A minibinder against Criibacterium thymidylate kinase

The starting design was an 83-residue helical minibinder that laid its second helix across thymidylate kinase from Criibacterium, with the first and third helices holding either side. All structures and outcomes here are computed predictions, untested by experiment.

Target sequence: MGKLYVIESGSDASGKKTQSGLLYKYLLESKQDVKKVEFPNYTSVSATFVKMYLNGEFGEKPEDVDPYVTSTFYALDRYATYKKELQQHYENGGIIIADRYTTSNIVYQAGKYQDVEQKTKFIDWLYDFEFNILHLPKPDLVIYLDVPFEISYELLKKRDEKDDLKAGTSKDIHEQDKAYLKKVYDNAKFVCEKFGWSKVDCTKDGKMLGIDEIHKKILNLMIVK

Starting binder: GSEEFERARRLVRRFVRRANGGESFSDFIERLNLRVRARFSGNPKLREWFRKVKNHLFERGSVDDISDDELDDMLDRLLDEVL

Here is the predicted structure of the unmutated complex.
């Protein structure tokens, strides 16, 4: 059996895309048999139900679809993608780098529950469904890229300030972004600690670490663990 | 109206720019859909336009290589299909 490495984060400014790319390149140059995948697999028919959900075909509001149902759509995209594109590679000892996985269902769908008992019941069901019923491979390592919320939000704002949009529109968008991003970050951090995901501290003394330094931290997690 | 569509176009453009250089496509789609859905809930033509935009982005599978001109042209063409 191969290896499955999942890259997860609670912030848009974590550099998840850059780091998954660097890890992929490193493994290729090390002559490893490696595939990189992103979930949902939007260009594939496997993501059909996810796309229908995002298009509002089951209701225009997120709350119109129960988190159990929504998570099923995402899980089936993973199942179909695995069976069609990844299973042979993985069973032959290949490495998979996944940008998002079951971990994202926990971050985004479990985060909709305020009650800890309801959240735990949902997560227990999700684990059983994806790993025991669907027989999806469990990650060998879940790498969580941690950028403290205030740092990640300021980086996002800095990119937006290059935009010529009017101030009124900009303020409203920034306020909605902040609230949403904070909620996602807090839940991701909670989940990371609860499930013992391998956290990479992406900052030191309030500043982002360099791209290569973060990459080396990721490599060290894989060697030691 | 026309002003409402112009604001919607600028909003989508902003989200695409934020994705450049750091945000995975799946993170971008999730954030775009969540944020933009609330803004268009009261206008059926805007909802249809936004659905067309999302479908085009799904087919493309990435925003990394989309230039500002390509993006603006796509958003304007899809708007003409709704109006």
């Amino acid at each position: 059996m191969g290896k499955l490495y999942v890259i997860e984060s609670g912030s848009d400014a974590s550099g998840k895309k850059t780091q998954s790319g660097l890890l992929y390149k490193y493994l290729l140059e090390s002559k490893q048999d490696v595939k990189k995948v992103e979930f949902p697999n939007y260009t594939s028919v496997s993501a059909t139900f996810v796309k229908m959900y995002l298009n509002g075909e089951f209701g225009e509001k997120p709350e119109d679809v129960d988190p159990y149902v929504t998570s099923t759509f995402y899980a089936l995209d993973r199942y179909a993608t695995y069976k069609k594109e990844l299973q042979q590679h993985y069973e032959n000892g290949g490495i998979i780098i996944a940008d998002r996985y079951t971990t994202s269902n926990i971050v985004y769908q479990a985060g909709k529950y305020q009650d800890v008992e309801q959240k735990t019941k949902f997560i227990d069901w999700l684990y059983d469904f994806e790993f025991n019923i669907l027989h999806l491979p469990k990650p060998d390592l879940v790498i969580y890229l941690d950028v403290p919320f205030e740092i990640s939000y300021e980086l996002l704002k800095k990119r937006d300030e290059k935009d010529d949009l009017k101030a009124g529109t900009s303020k409203d968008i920034h306020e909605q972004d902040k609230a949403y991003l904070k909620k996602v970050y807090d839940n991701a951090k909670f989940v990371c600690e609860k499930f013992g995901w391998s956290k990479v501290d992406c900052t030191k003394d309030g500043k982002m670490l360099g791209i290569d330094e973060i990459h080396k931290k990721i490599l060290n997690l894989m060697i030691v663990k | 109206g026309s002003e409402e569509f112009e604001r919607a176009r600028r909003l989508v453009r902003r989200f695409v720019r934020r994705a450049n250089g750091g945000e995975s496509f799946s993170d971008f789609i999730e954030r775009l859909n969540l944020r933009v859905r609330a803004r268009f809930s009261g206008n059926p033509k805007l909802r249809e336009w936004f659905r067309k935009v999302k479908n085009h982005l799904f087919e493309r599978g990435s925003v990394d290589d989309i230039s500002d001109d390509e993006l603006d042209d796509m958003l304007d063409r899809l708007l003409d299909e709704v109006l």

In the central helix, Ser26 hydrogen-bonded to the target's Glu38 and Arg100, while Asp27 formed salt bridges with its Lys16 and Arg100. On one flank, Arg18 paired with target Asp160. On the other, Phe58 rested against target Tyr42, Lys51 and Leu54. Each variant was built on the best design so far, called the parent sequence.

The first variant combined p.Glu23Arg and p.Asn55Gln. Glu23 sat in a loop near the like-charged Asp12 of the target, and Asn55, in the third helix, hydrogen-bonded to the target's own Asn55. The binder bearing both was predicted to engage less tightly than the parent sequence. It had no reliable placement, so any benefit from relieving the repulsion could not be seen.

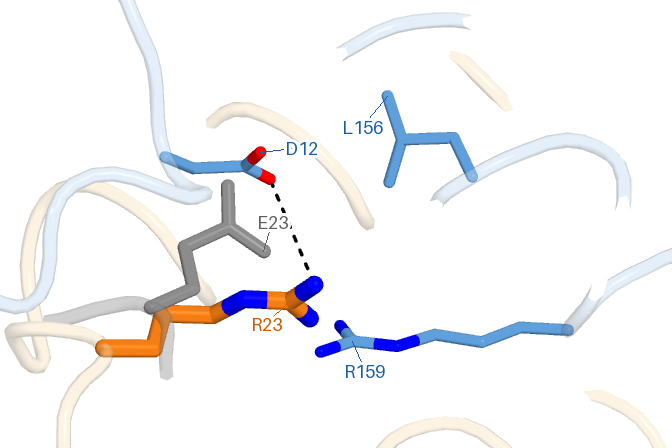
The p.Glu23Arg site with target Asp12, Leu156 and Arg159; in close-ups the old side chain is gray, the new one orange and target residues blue. Each close-up shows one of several predicted models, with close polar atoms joined by dashes; a bond that most other predictions lack is treated as absent in the text.

Next came p.Ser26Asp and p.Glu59Asp. Ser26 bonded to the target's Glu38, Arg100 and Phe39 backbone, whereas Glu59, in the third helix, only grazed target Thr43. This variant showed a large loss in predicted affinity, and its position was uncertain. A carboxylate beside target Glu38 may have been unwelcome, though the mutations were not separated.

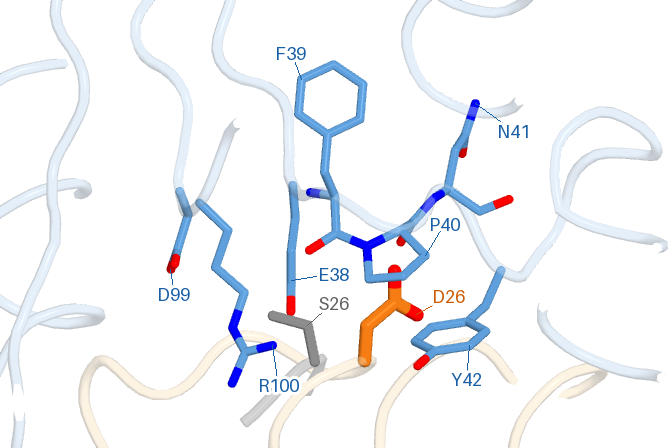
The p.Ser26Asp site, overlaid on the earlier pose, with target Glu38, Tyr42 and Arg100.

The mutations p.Leu11Phe and p.Arg18Ile both fell in the first helix. Leu11 had no lasting target contact, while Arg18 made the salt bridge to target Asp160. In the model, the pair appeared to impair binding severely, and no trustworthy pose emerged. Isoleucine cannot form that bridge, but a bulkier residue at 11 might also have disturbed the binder's fold.

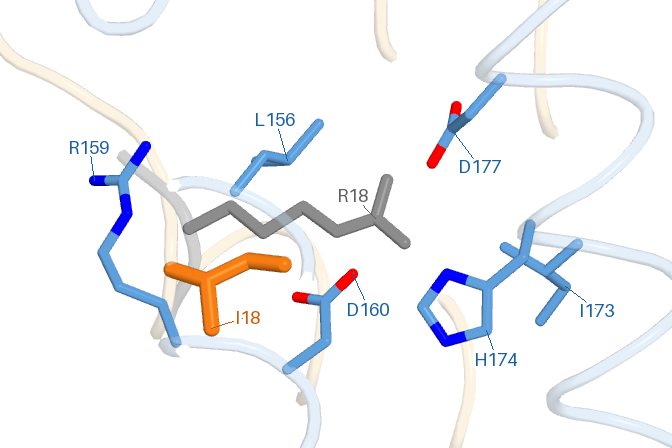
The p.Arg18Ile site, overlaid on the earlier pose, with target Leu156, Arg159 and Asp160.

Binding was then evaluated for p.Ser24Asp, at a loop serine that brushed the target's Lys16, Lys17, Glu38 and Asp99. It helped predicted binding, and the variant became the parent sequence. Asp24 formed salt bridges with target Lys16 and Arg100, which presumably outweighed the nearby Glu38 and Asp99. Phe25 and Ser26 gave up their hydrogen bonds to target Glu38, and Ser26 found one to Tyr42.

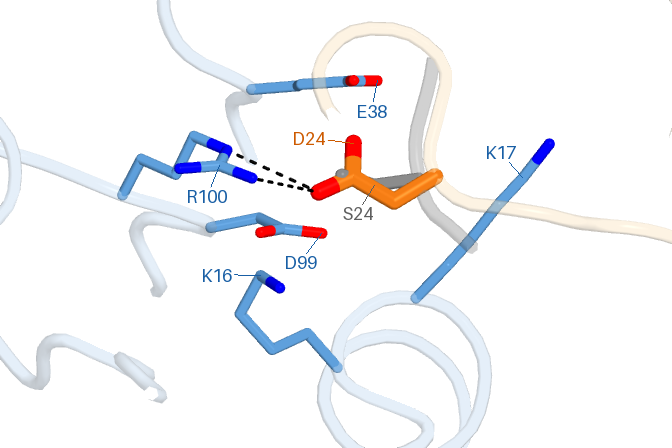
The p.Ser24Asp site with target Lys16, Glu38, Asp99 and Arg100.

The single mutation p.Ser26Trp replaced that serine, now lying against target Tyr42 and Arg100. Compared with the parent sequence, its computed binding was far worse. The binder could not be placed with certainty, which suggested that this parent did not readily accommodate the large indole ring.

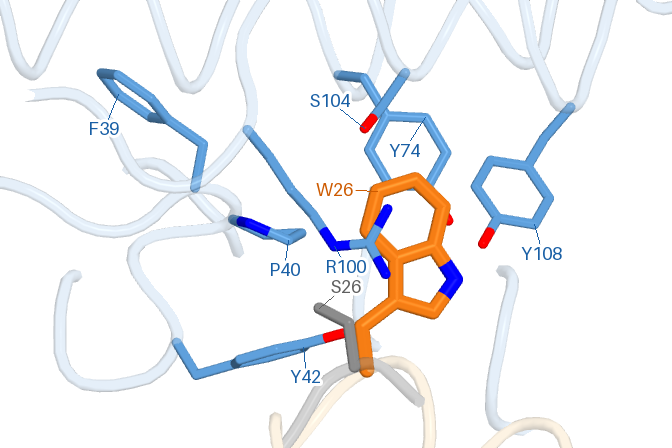
The p.Ser26Trp site with target Pro40, Tyr42, Arg100 and Tyr108.

Another variant paired p.Ser26Trp, again removing the hydroxyl bonded to target Tyr42, with p.Leu46Met, at a third-helix position off the interface. With both engineered in, the binder was expected to be a much looser partner. The pose was again unresolved, and the methionine offered no apparent rescue.

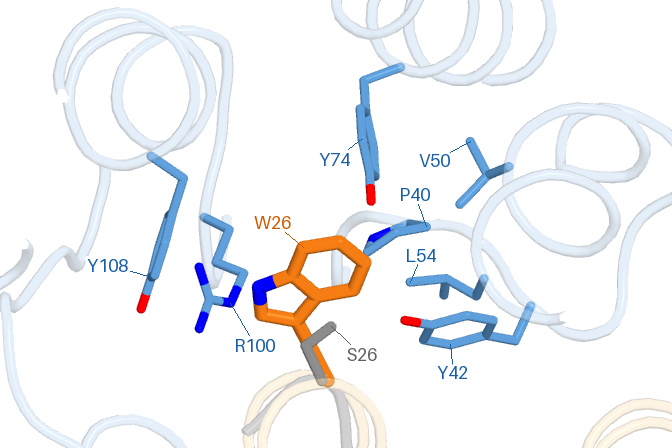
The p.Ser26Trp site with target Tyr42, Leu54, Tyr74 and Arg100.

The mutations p.Phe25Leu and p.Ala38Leu lay toward opposite ends of the central helix. Phe25 leaned on target Tyr42, and Ala38 made no sustained contact. The binder bearing them was predicted to engage more tightly than the parent sequence, and both were kept. Leu25 still met Tyr42, while Leu38 reached the target's Ile173, Gln176 and Asp177. Added nonpolar contact along that target helix is a plausible reason, although either leucine could have contributed.

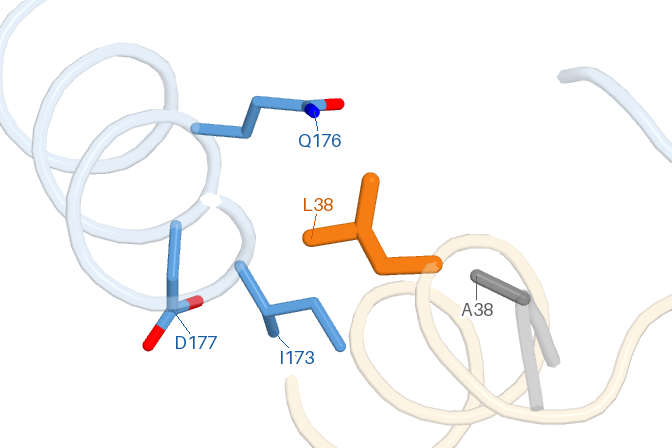
The p.Ala38Leu site with target Ile173, Gln176 and Asp177.

The following variant altered both flanks, through p.Arg18Leu and p.Phe58Trp. Arg18 lay along the target's Leu156 and Arg159 and paired with Asp160; Phe58 sat among its Tyr42, Lys51 and Leu54. The prediction was a large loss in affinity, with no dependable pose. The missing charge, crowding by the larger ring, or both could have been responsible.

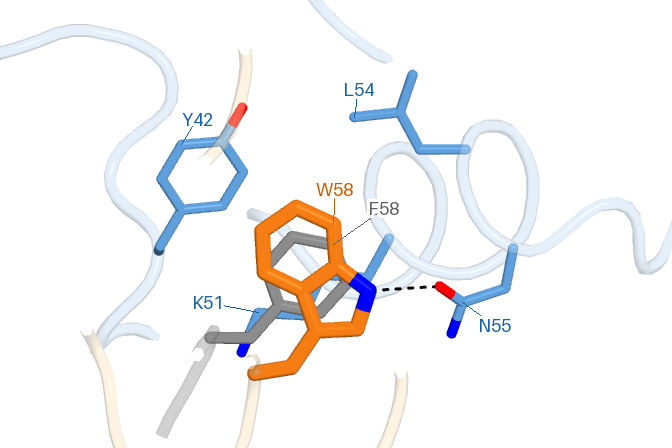
The p.Phe58Trp site with target Tyr42, Lys51, Leu54 and Asn55.

On this leucine-bearing parent, p.Ser26Trp was modeled with p.Val36Ala. Ser26 still touched target Tyr42 and Arg100, and Val36, also in the central helix, stayed clear of the target. Together they appeared to impair predicted binding greatly. Yet Trp26 settled among the target's Pro40, Tyr74, Arg100, Ser104 and Tyr108, while Ala36 remained uninvolved. These contacts do not explain the loss; perhaps trimming the valine weakened the binder's own packing.

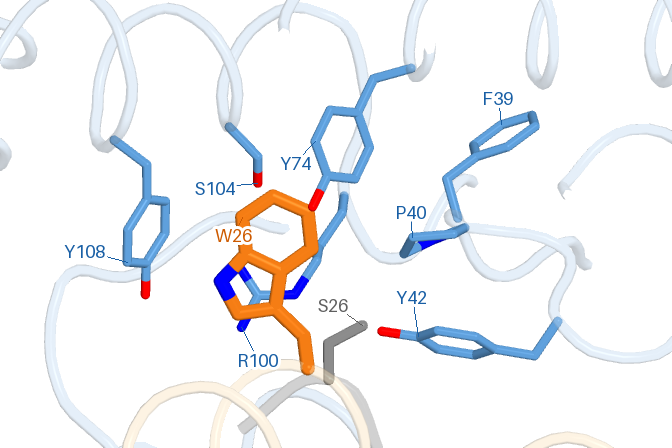
The p.Ser26Trp site with target Pro40, Tyr74, Arg100, Ser104 and Tyr108.

Binding was next evaluated for p.Asp24Glu with p.Arg47His. Asp24 bridged to target Lys16 and Arg100, and Arg47, in the third helix, to target Glu60. The combination hurt predicted binding badly, and the pose shifted. Glu24 hydrogen-bonded to target Tyr42 and lay against Arg100 without the former salt bridges, while His47 lost steady contact. Keeping the charge at 24 did not preserve the geometry, so side-chain length probably mattered.

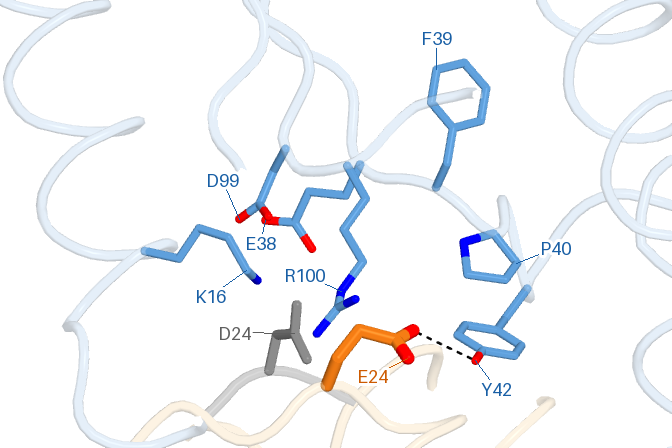
The p.Asp24Glu site with target Lys16, Tyr42 and Arg100.

In the third helix, p.Phe58Leu took the ring away from target Tyr42, Lys51 and Leu54, and p.Arg60Tyr changed a residue that only skimmed target Thr43. Against the parent sequence, computed binding was far worse. Leu58 kept the same neighbors and added target Asn55, and Tyr60 remained marginal, but Asp24 lost its bridge to target Lys16. Leucine may have seated this flank differently, with effects across the interface.

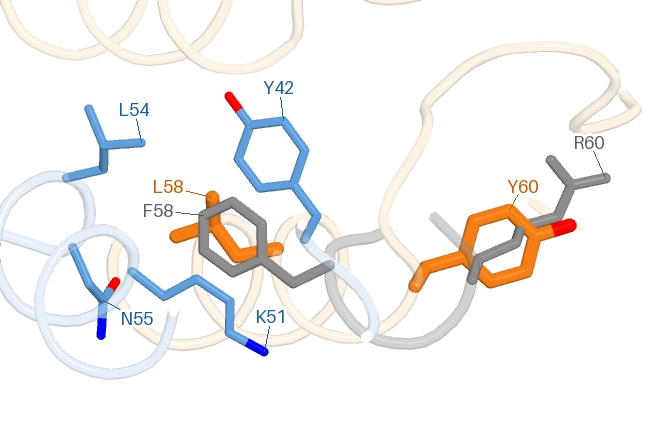
The p.Phe58Leu and p.Arg60Tyr variant with target Tyr42, Lys51, Leu54 and Asn55.

Then p.Arg18Lys changed the partner of target Asp160, and p.Asn55His the partner of target Asn55. With these installed, the target was expected to find the binder a much looser partner. No convincing arrangement was obtained. Lysine retains the charge but lacks arginine's broad hydrogen-bonding head, and histidine may have been a poor substitute for the amide.

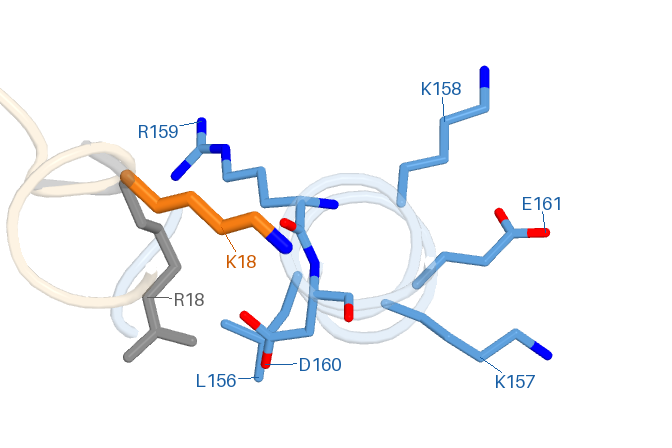
The p.Arg18Lys site, overlaid on the earlier pose, with target Leu156, Arg159 and Asp160.

Back in the central helix, p.Ser26Trp was combined with p.Leu34His. Ser26 bonded to target Tyr42, and Leu34 rested on target Asp177 and Tyr180. The binder bearing both was predicted to engage more tightly, and it became the parent sequence. Trp26 filled the pocket lined by the target's Pro40, Tyr74, Arg100, Ser104 and Tyr108, hydrogen-bonding to Tyr108 and, through its backbone, to Tyr42. His34 kept leucine's neighbors and added a hydrogen bond to Asp177. Since tryptophan had fared poorly in its other settings, its fit probably depended on the surrounding sequence, though His34 was never tried alone.

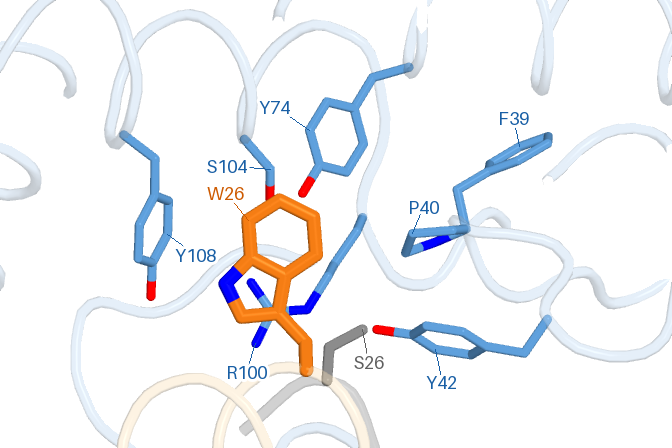
The p.Ser26Trp site with target Pro40, Tyr42, Tyr74, Arg100 and Tyr108.

Variant p.Lys54Tyr changed a third-helix lysine that hydrogen-bonded to the backbone of the target's Leu54. It gave a large loss in predicted affinity. Tyr54 made only glancing contact with target Leu54 and Asn55, and the backbone bonds from Trp26 to target Tyr42 and from Arg18 to target Arg159 also disappeared. The flexible lysine probably reached a carbonyl that the rigid ring could not, helping to seat the whole binder.

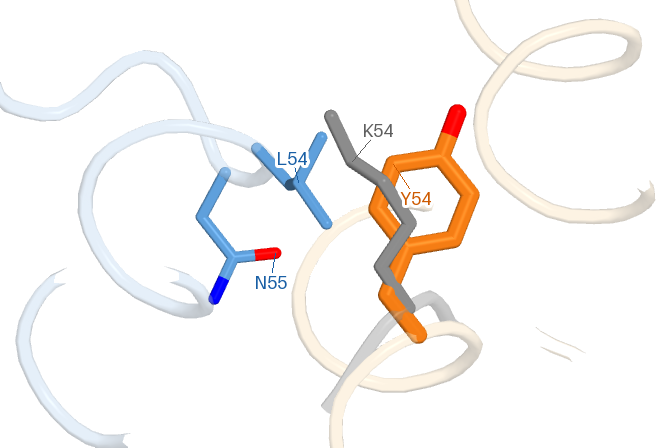
The p.Lys54Tyr site with target Leu54 and Asn55.

The mutations p.Arg39Glu and p.Leu46Met were modeled together. Arg39, late in the central helix, bonded to target Thr169 and touched Ile173, while Leu46 remained off the interface. They appeared to leave predicted binding about the same, and the parent sequence stayed. Glu39 kept the Ile173 contact without the hydrogen bond, and Met46 made no steady contact, suggesting that neither that bond nor the positive charge was essential.

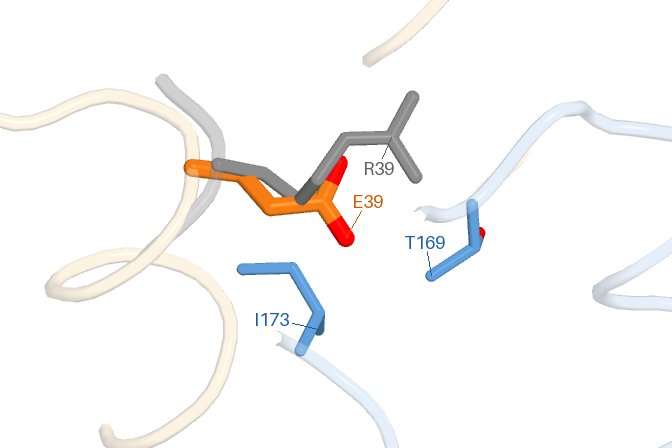
The p.Arg39Glu site with target Thr169 and Ile173.

Binding was also evaluated for p.Arg14Gln with p.Asn33Arg. Arg14, in the first helix, touched target Asp163 and paired with Asp164, and Asn33, in the central helix, bonded to the backbone of target Leu54. The pair hurt predicted binding. Gln14 still touched Asp163 and Arg33 lay against Leu54, but the salt bridge and hydrogen bond were gone. Either loss could account for the result.

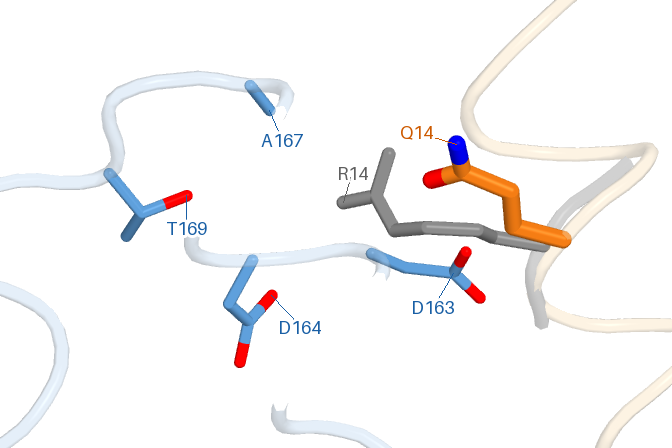
The p.Arg14Gln site with target Asp163, Asp164, Ala167 and Thr169.

At the C-terminus, p.Leu83Gln replaced a residue with no regular target contact. Computed binding was about equivalent to that of the parent sequence, which was retained. Gln83 likewise stayed away from the target, so the extra polarity presumably had little to act on.

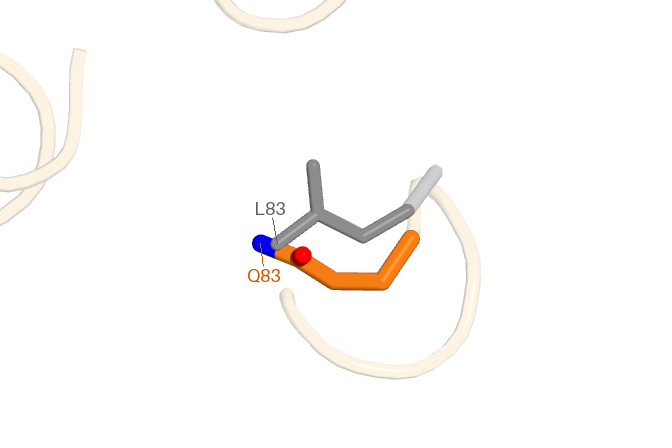
The p.Leu83Gln site, with no target residue close enough to draw.

The best design overall carried p.Ser24Asp, p.Phe25Leu, p.Ser26Trp, p.Leu34His and p.Ala38Leu. Its interface was confidently modeled, and its predicted binding was far better than that of the starting design.

Final binder: GSEEFERARRLVRRFVRRANGGEDLWDFIERLNHRVRLRFSGNPKLREWFRKVKNHLFERGSVDDISDDELDDMLDRLLDEVL

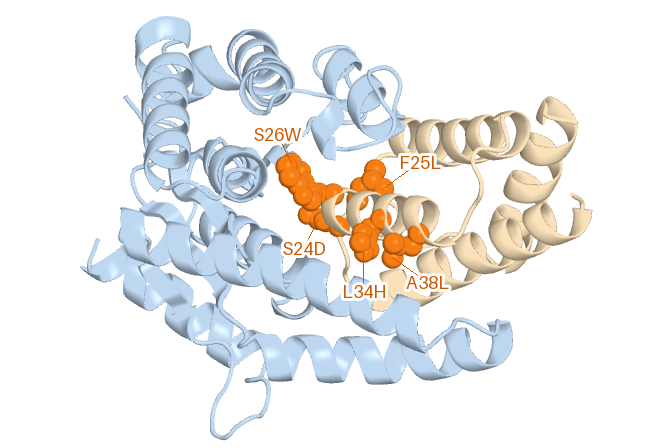
The final complex, with the target pale blue, the binder pale orange and side chains that differ from the start as orange spheres.

For this target, the predictions favored a central helix anchored at both ends. At the near end, they favored a short acid at binder position 24 facing target Lys16 and Arg100, with Asp27 also pairing with Arg100. Tryptophan at 26 suited the pocket by target Tyr74 and Tyr108, but only in the design that also held Leu25, His34, Val36 and Leu38. Farther along, the favored design offered target Asp177 a hydrogen-bonding histidine at 34, and the neighboring Gln176 a leucine at 38.

On the flanks, the predictions favored keeping arginines at 14 and 18 toward the target's acidic stretch from Asp160 to Asp164. Around target Leu54 and Asn55, they favored the hydrogen bonds of the binder's Asn33, Lys54 and Asn55, with phenylalanine at 58. Of these, only Lys54 was tested alone, and an aromatic ring there is best avoided. Variants with a longer acid at 24, an acid at 26, or a larger or smaller residue at 58 also fared poorly, each alongside a second mutation. Positions 39, 46 and 83 tolerated the changes tried with little predicted effect.